The target is an acyl-CoA thioesterase from Metabacillus, possibly just one domain of the protein. The site combines a helical surface, rich in hydrophobic side chains, with neighbouring strands and loops. The binder is a 120-residue nanobody.

Target sequence: MLHESFVRTRYFESDVYGHINNVSFFIYLEQARVDFFADNNLHKNQEEWSFVVASAHCDYINQAYVNQNLVIRTYIDHIGRKSIKLKHQIMDQASEELIAEGEVVLVHFNFKTQLSEPLDEELVKKLSTYLA

Starting nanobody: QVQLQESGGGLVQAGGSLRLSCAASGRTSSIVAMAWFRQTPGKEREFVAAITLMQGMTLYADSVKGRLTISRGNAKNTVSLQMNVLKPDDTAVYYCAAFSRDRGDFVAYWGQGTQVTVSS

Co-folded model of the target and the binder:
């Protein structure tokens, strides 16, 4: 299953000569993760646990422009013992042209113990619906 | 609307340090990330560093990695850029940017800029 987040690029035009810069894509990918966790109730009490970014990477494939409607598709590439790897595809919403690809490793982190922890069975089951 | 105020620029000798600060005011509740860009005359504005305000994730341009550090300030919606081992090539106007999300749209707000000059 794929998760979708939608972005309009309207307000980045003032300093980019009509192009969307690489920093914008970095920000779009984080917001797609926030949306993914919210829609799946994966963003629980900050005093218990959260997914923490361990690494991130983005490949820029085609240009995006101001006033473009983008869709960001998220799926899970791998579910580890204490971590997950997400993949992101940024697409033009209308043409389905691939604009950028992202990859993020997230660690299951307990804020009380300050340690990473294994994913529980219920969490693994929920996340498995997004395995590609 | 969001207003950004940079501070901390100035003249410094090569190898020296400066700390830039930026504070956001106005409608700040939707700000999701803040960043520093820089521009030298005749060139396009160049990304320097960004930080997300919720997760604290940082991104750096390769040219500054290891020398410049972006961090969130003590005050809400404040960021700083610690600049160490400065080189003449770091001479530029440094702009603070804030990225805000409004119903799926991302809006960038820019400060007026602060001059950093690194002399040999």
């Amino acid at each position: 299953m794929l998760h979708e987040s939608f972005v309009r690029t309207r307000y980045f035009e003032s300093d980019v000569y009509g192009h969307i810069n690489n920093v914008s894509f970095f920000i779009y990918l984080e917001q797609a993760r926030v949306d993914f966790f919210a829609d799946n109730n994966l963003h629980k009490n900050q005093e218990e646990w959260s997914f923490v970014v361990a690494s991130a990477h983005c490949d820029y494939i085609n240009q995006a422009y101001v006033n473009q409607n983008l869709v960001i598709r998220t799926y899970i590439d791998h579910i580890g013992r204490k971590s997950i790897k997400l993949k992101h595809q940024i697409m033009d919403q209308a043409s389905e042209e691939l604009i950028a690809e992202g990859e993020v490793v997230l660690v299951h982190f307990n804020f009380k113990t300050q340690l990473s922890e294994p994913l529980d069975e219920e969490l693994v089951k929920k996340l498995s619906t997004y395995l590609a | 609307q969001v207003q950004l105020q940079e501070s901390g620029g100035g003249l410094v000798q090569a190898g020296g340090s400066l700390r830039l600060s930026c504070a956001a005011s106005g409608r700040t509740s939707s700000i999701v990330a803040m960043a520093w860009f820089r521009q030298t005359p005749g060139k396009e504005r160049e990304f320097v560093a960004a930080i997300t305000l919720m997760q604290g994730m940082t991104l750096y341009a390769d040219s500054v990695k290891g020398r410049l550090t972006i961090s969130r300030g003590n005050a809400k919606n404040t960021v700083s850029l610690q600049m160490n081992v400065l080189k003449p090539d770091d001479t530029a106007v440094y702009y603070c940017a804030a990225f805000s999300r409004d119903r799926g749209d991302f809006v960038a707000y820019w400060g007026q800029g602060t001059q950093v000059t690194v002399s040999s």

Numbering runs sequentially along each chain and follows no antibody scheme. Every structure and outcome here is a computed estimate, and none has been measured. Each round mutates the baseline, meaning the best design so far.

## Round 1: Leu59→Tyr

With Leu59→Tyr in CDR2, the modelled interface deteriorates. Neither the starting nanobody nor the mutant docks in a reliable orientation, so there are no contacts to explain the difference. Leucine stays.

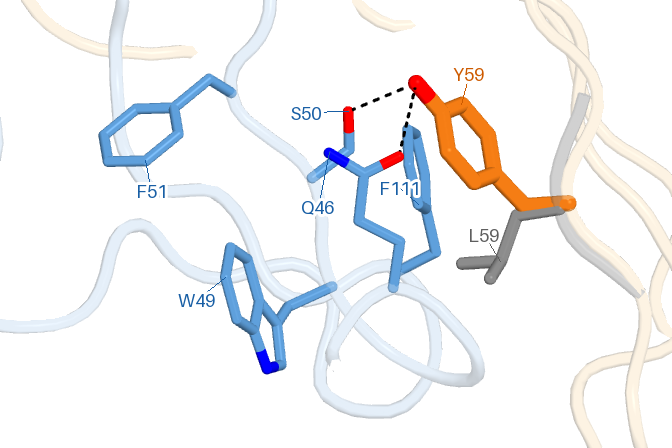
Leu59→Tyr near target Trp49, Phe51 and Phe111, with the old binder overlaid on the new pose (old side chain gray, new orange, target residues blue). Here and below, any dashes link polar atoms that lie close in one sampled model; the text goes by what most predictions agree on, which may be fewer bonds.

## Round 2: Asp105→Ser

Asp105→Ser in CDR3 improves the modelled interface and becomes the baseline. A credible pose now emerges, in which Ser105 hydrogen-bonds to the backbone of target Arg8 and to target Arg10, also resting against the latter. A small hydroxyl may suit this strand because it can donate a hydrogen bond, which a charged aspartate side chain cannot.

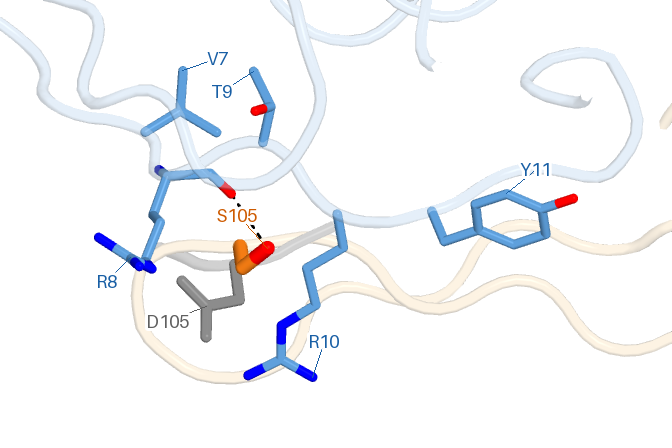
Asp105→Ser beside target Arg8, Thr9 and Arg10.

## Round 3: Phe106→Val

Phe106→Val, also in CDR3, is far inferior by the score and is discarded. The phenylalanine lies against target Val7, Ile27, Tyr28 and Gln31, linking strand and helix. With valine, the model cannot place the nanobody reliably, which suggests that the ring anchors the loop.

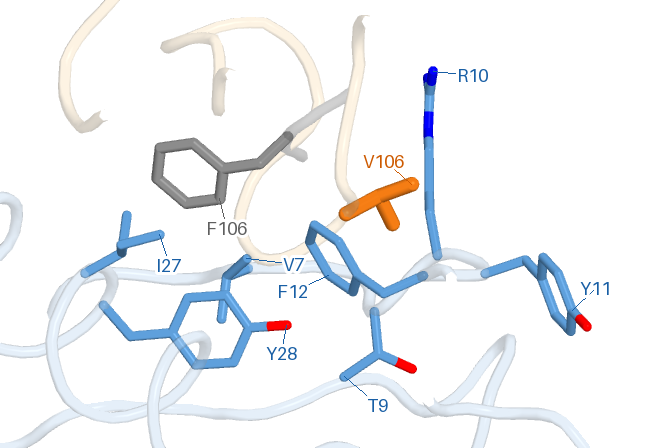
Phe106→Val overlaid on the earlier pose, among target Val7, Phe12, Ile27 and Tyr28.

## Round 4: Phe99→Tyr

The modelled interface deteriorates sharply with Phe99→Tyr in CDR3, so phenylalanine remains. It sits against target Phe12, Val23 and Ile27, whereas the mutant has no dependable pose. Tyrosine adds only a hydroxyl, which this greasy patch may have neither the room nor a polar partner to accept.

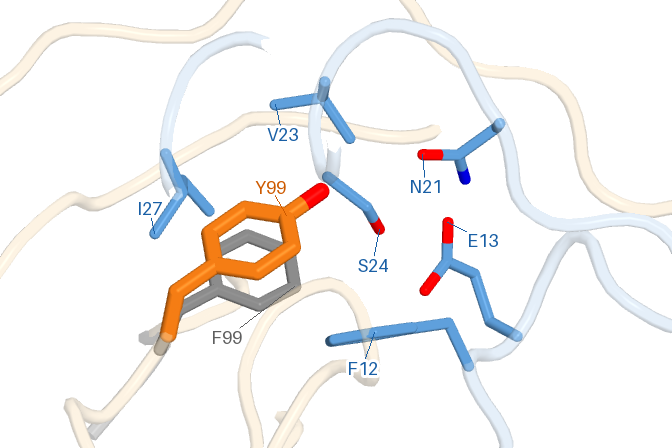
Phe99→Tyr overlaid on the earlier pose, near target Phe12, Val23 and Ile27.

## Round 5: Met54→Phe

Met54→Phe in CDR2 is superior by the score and is carried forward. Methionine touches only target Val34. Phenylalanine covers Glu30, Arg33, Val34 and Phe37 along the target helix, and its backbone hydrogen-bonds to Glu30. The broad ring probably buries more of this surface.

Elsewhere, binder Val32 gains contact with target Glu30, while binder Ala33 leaves target Ile27. Binder Arg101 trades its hydrogen bond to target Gln31 for one to the target Phe6 backbone, and now packs against Gln31.

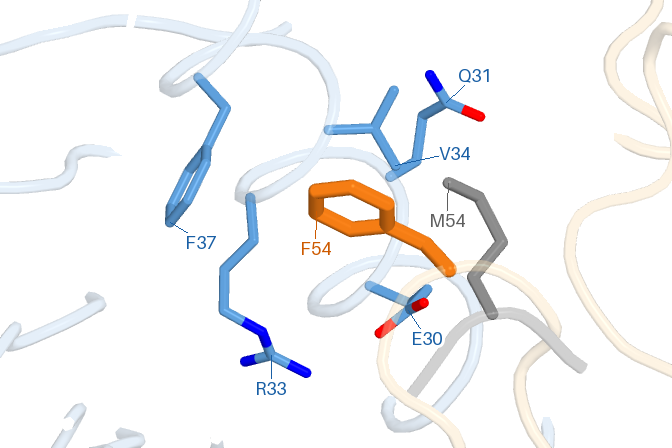
Phe54 replacing Met54 next to target Glu30, Arg33, Val34 and Phe37.

## Round 6: Ala50→Met

Ala50→Met in CDR2 improves the modelled interface and joins the baseline. Alanine reaches only target Phe26, while methionine also meets Val23 and Ile27. The longer, flexible side chain seems to fill spare room over these hydrophobic residues, outweighing a lost contact between binder Val107 and target Arg10.

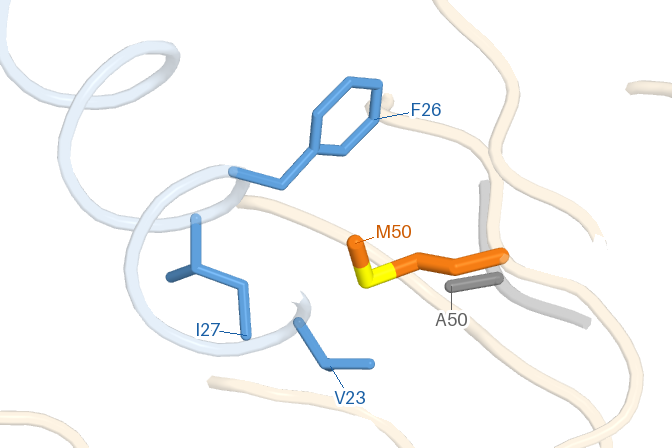
Ala50→Met facing target Val23, Phe26 and Ile27.

## Round 7: Phe106→Val

Tried on the updated baseline, Phe106→Val again makes the modelled interface deteriorate severely and is rejected. The ring now touches target Phe12 as well as Val7, Ile27, Tyr28 and Gln31, and the valine mutant again lacks a trustworthy pose. The extra CDR2 packing apparently cannot compensate.

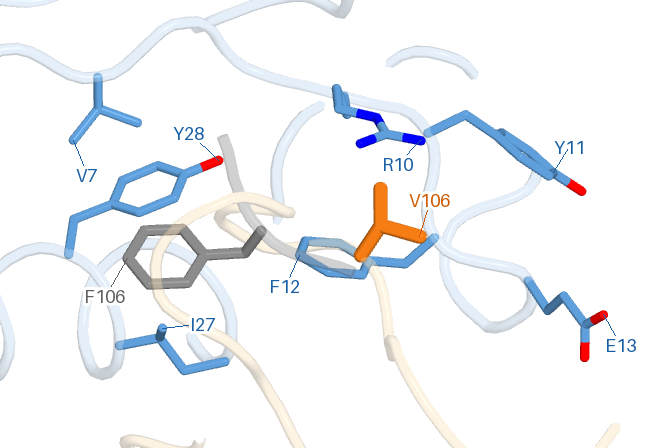
Phe106→Val superimposed on the earlier pose, with target Val7, Phe12, Ile27 and Tyr28.

## Round 8: Phe99→Pro

Phe99→Pro is inferior by the score, and the baseline stands. Proline keeps the contacts with target Phe12 and Ile27, and the nanobody's own Phe37 gains one with Phe12. However, binder Asp102 loses its salt bridge to target Arg10, and binder Phe106 loses touch with Phe12. Proline's constrained backbone may reshape CDR3. Together with the tyrosine result, this suggests that both shape and nonpolar character matter here.

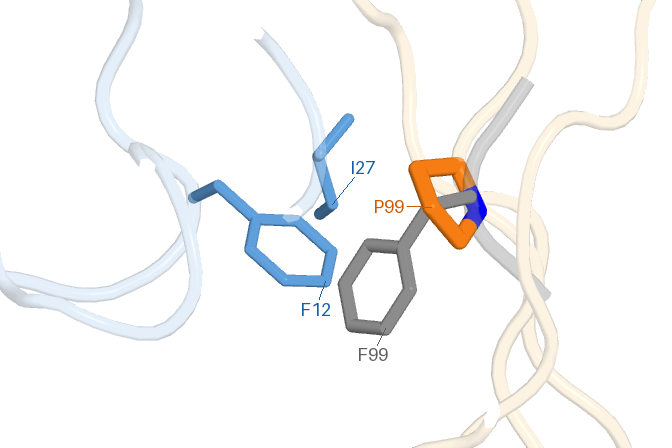
Phe99→Pro against target Phe12 and Ile27.

## Round 9: Gly104→Asn

Gly104→Asn in CDR3 leaves the score about level and is not adopted. Both residues form a backbone-to-backbone hydrogen bond with target Arg8, which needs no particular side chain. Binder Arg45 and Arg101 gain salt bridges to target Glu13 and Asp35, respectively, and binder Met57 reaches target Arg33. The contacts do not explain why these additions bring no benefit.

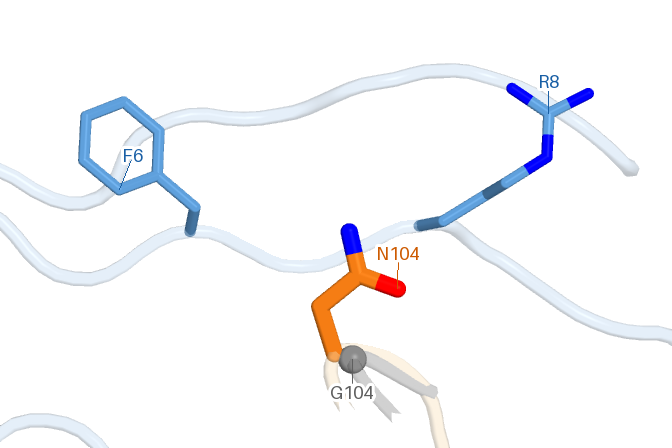
Gly104→Asn alongside target Phe6 and Arg8.

## Round 10: Gln55→Met

The modelled interface improves with Gln55→Met in CDR2, giving a new baseline. Methionine preserves glutamine's backbone hydrogen bond to target Glu30 and its packing against Glu30, Arg33 and Val53, then adds target Phe37 and Leu106. A thioether plausibly suits this hydrophobic recess better than a polar amide of similar length.

Binder Arg45 also forms a salt bridge with target Glu13, binder Trp110 leans on that glutamate, and binder Met57 meets target Arg33. The Arg45 and Met57 contacts bring no net gain in round 9, so the local packing is the likelier cause.

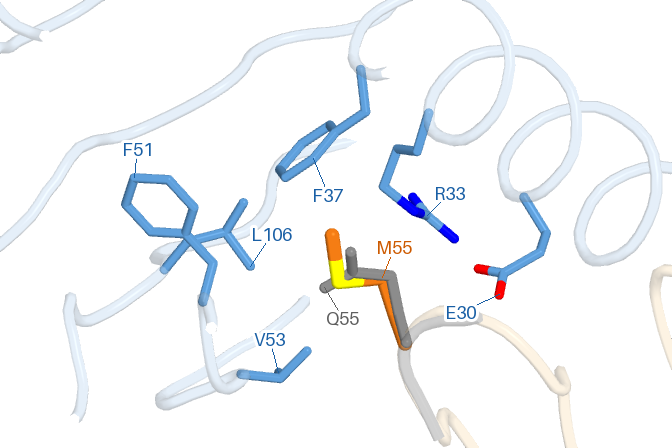
Gln55→Met among target Glu30, Arg33, Phe37, Val53 and Leu106.

## Round 11: Asp102→Gln

Asp102→Gln in CDR3 makes little difference to the score, so aspartate is retained. Its salt bridge with target Arg10 disappears, and glutamine finds no lasting partner. The charge pair may contribute little, as is common when water competes for both groups.

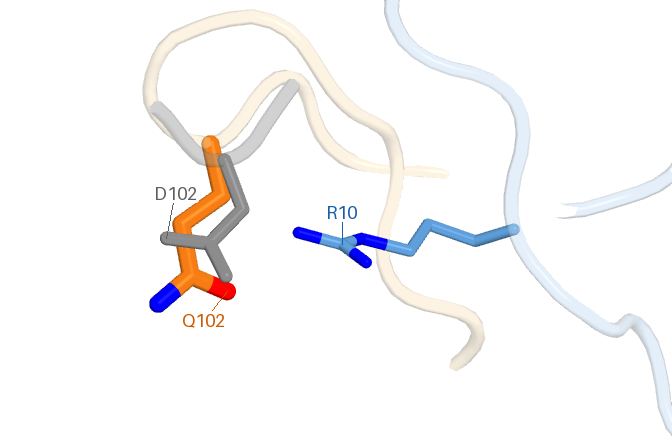
Asp102→Gln near target Arg10.

## Round 12: Phe106→Pro

With Phe106→Pro, the design is inferior by the score and is set aside. Proline holds on to target Phe12, Ile27 and Tyr28 but misses Val7 and Gln31. Binder Val32 loses target Glu30, and binder Arg101 loses its hydrogen bond to the target Phe6 backbone while gaining a salt bridge to target Asp35.

Proline and valine both seem too small to replace the ring. Proline's penalty is milder, but the baselines differ, so the comparison is indirect.

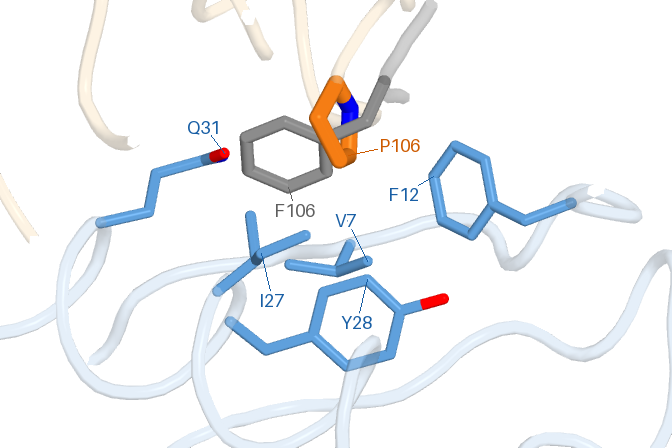
Phe106→Pro with target Val7, Phe12, Ile27, Tyr28 and Gln31.

## Round 13: Leu59→His

The score is essentially unchanged by Leu59→His, and leucine stays. Leucine touches target Asn22, Val23 and Phe26, while histidine keeps only Phe26. Binder Met57 also loses Phe26, and binder Ser105 loses its hydrogen bond to target Arg10. These contacts appear dispensable, although the earlier tyrosine result cautions against assuming that any residue will do.

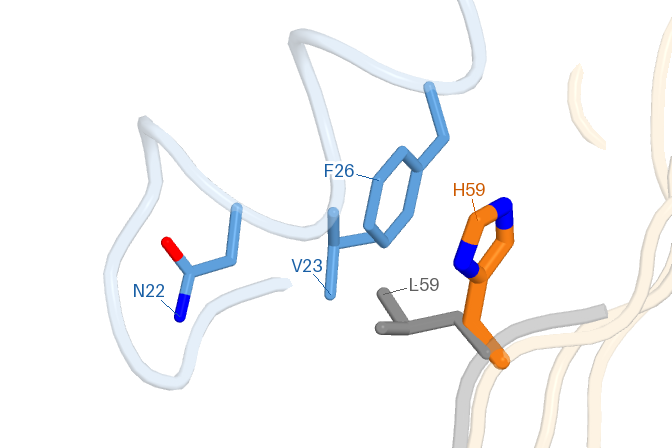
Leu59→His beside target Asn22, Val23 and Phe26.

## Round 14: Val107→Gln

Val107→Gln in CDR3 scores about the same as the baseline and is not kept. Valine only grazes target Arg10 and Phe12. Glutamine hydrogen-bonds to Arg10, but binder Ser105 loses its own bond to that arginine, and binder Met55 slips off target Arg33. The gains and losses may simply cancel.

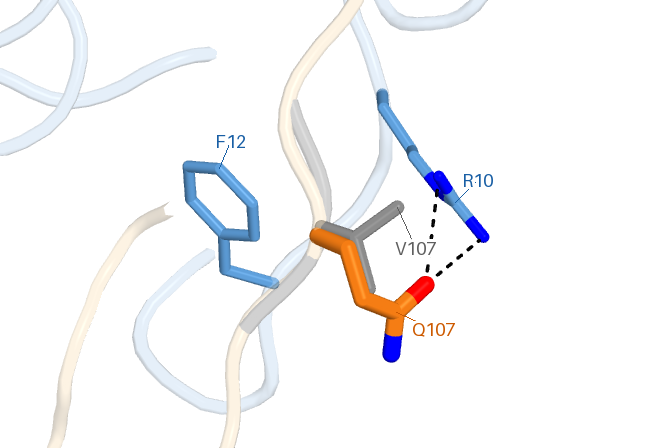
Val107→Gln next to target Arg10 and Phe12.

## Round 15: Asp102→Trp

Asp102→Trp has no appreciable effect on the score, and the baseline holds. Tryptophan merely brushes target Arg10, replacing the salt bridge, and binder Ser105 again loses its hydrogen bond to that residue. As with glutamine, the charge looks optional, and the added bulk finds little to cover.

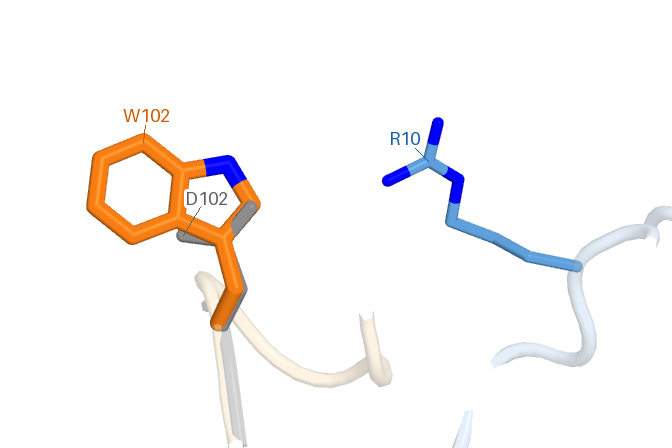
Asp102→Trp by target Arg10.

## The best design and what the target wants

The best design is the round 10 baseline, Ala50→Met + Met54→Phe + Gln55→Met + Asp105→Ser. It is far superior to the start by the score, and its interface is predicted with confidence.

Final nanobody: QVQLQESGGGLVQAGGSLRLSCAASGRTSSIVAMAWFRQTPGKEREFVAMITLFMGMTLYADSVKGRLTISRGNAKNTVSLQMNVLKPDDTAVYYCAAFSRDRGSFVAYWGQGTQVTVSS

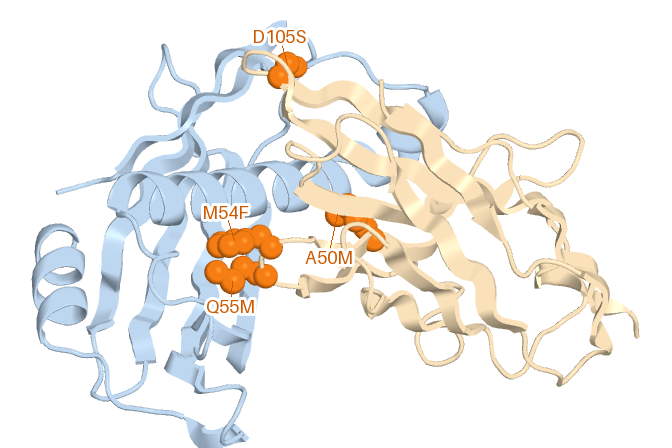
The whole final complex, with the target pale blue, the binder pale orange and side chains that differ from the start as orange spheres.

The predictions favor broad hydrophobic coverage of the target helix by CDR2. That means a long nonpolar residue at binder position 50 over target Val23, Phe26 and Ile27, an aromatic ring at 54 over target Val34 and Phe37, and a flexible nonpolar residue at 55 reaching target Val53 and Leu106. Backbone hydrogen bonds from binder 54 and 55 to target Glu30 accompany this packing.

In CDR3, they favor phenylalanine at both 99 and 106, around target Phe12 and Ile27, and a small, neutral hydrogen-bonding residue at 105 beside the target Arg8 backbone. Binder positions 102, 104 and 107 tolerate the replacements tried, as does 59 with histidine, and individual side-chain bonds to target Arg10 seem to add little predicted affinity.

The changes the models argue against are shrinking binder Phe106, putting tyrosine or proline at 99, restoring aspartate at 105 and, on weaker evidence, placing tyrosine at 59.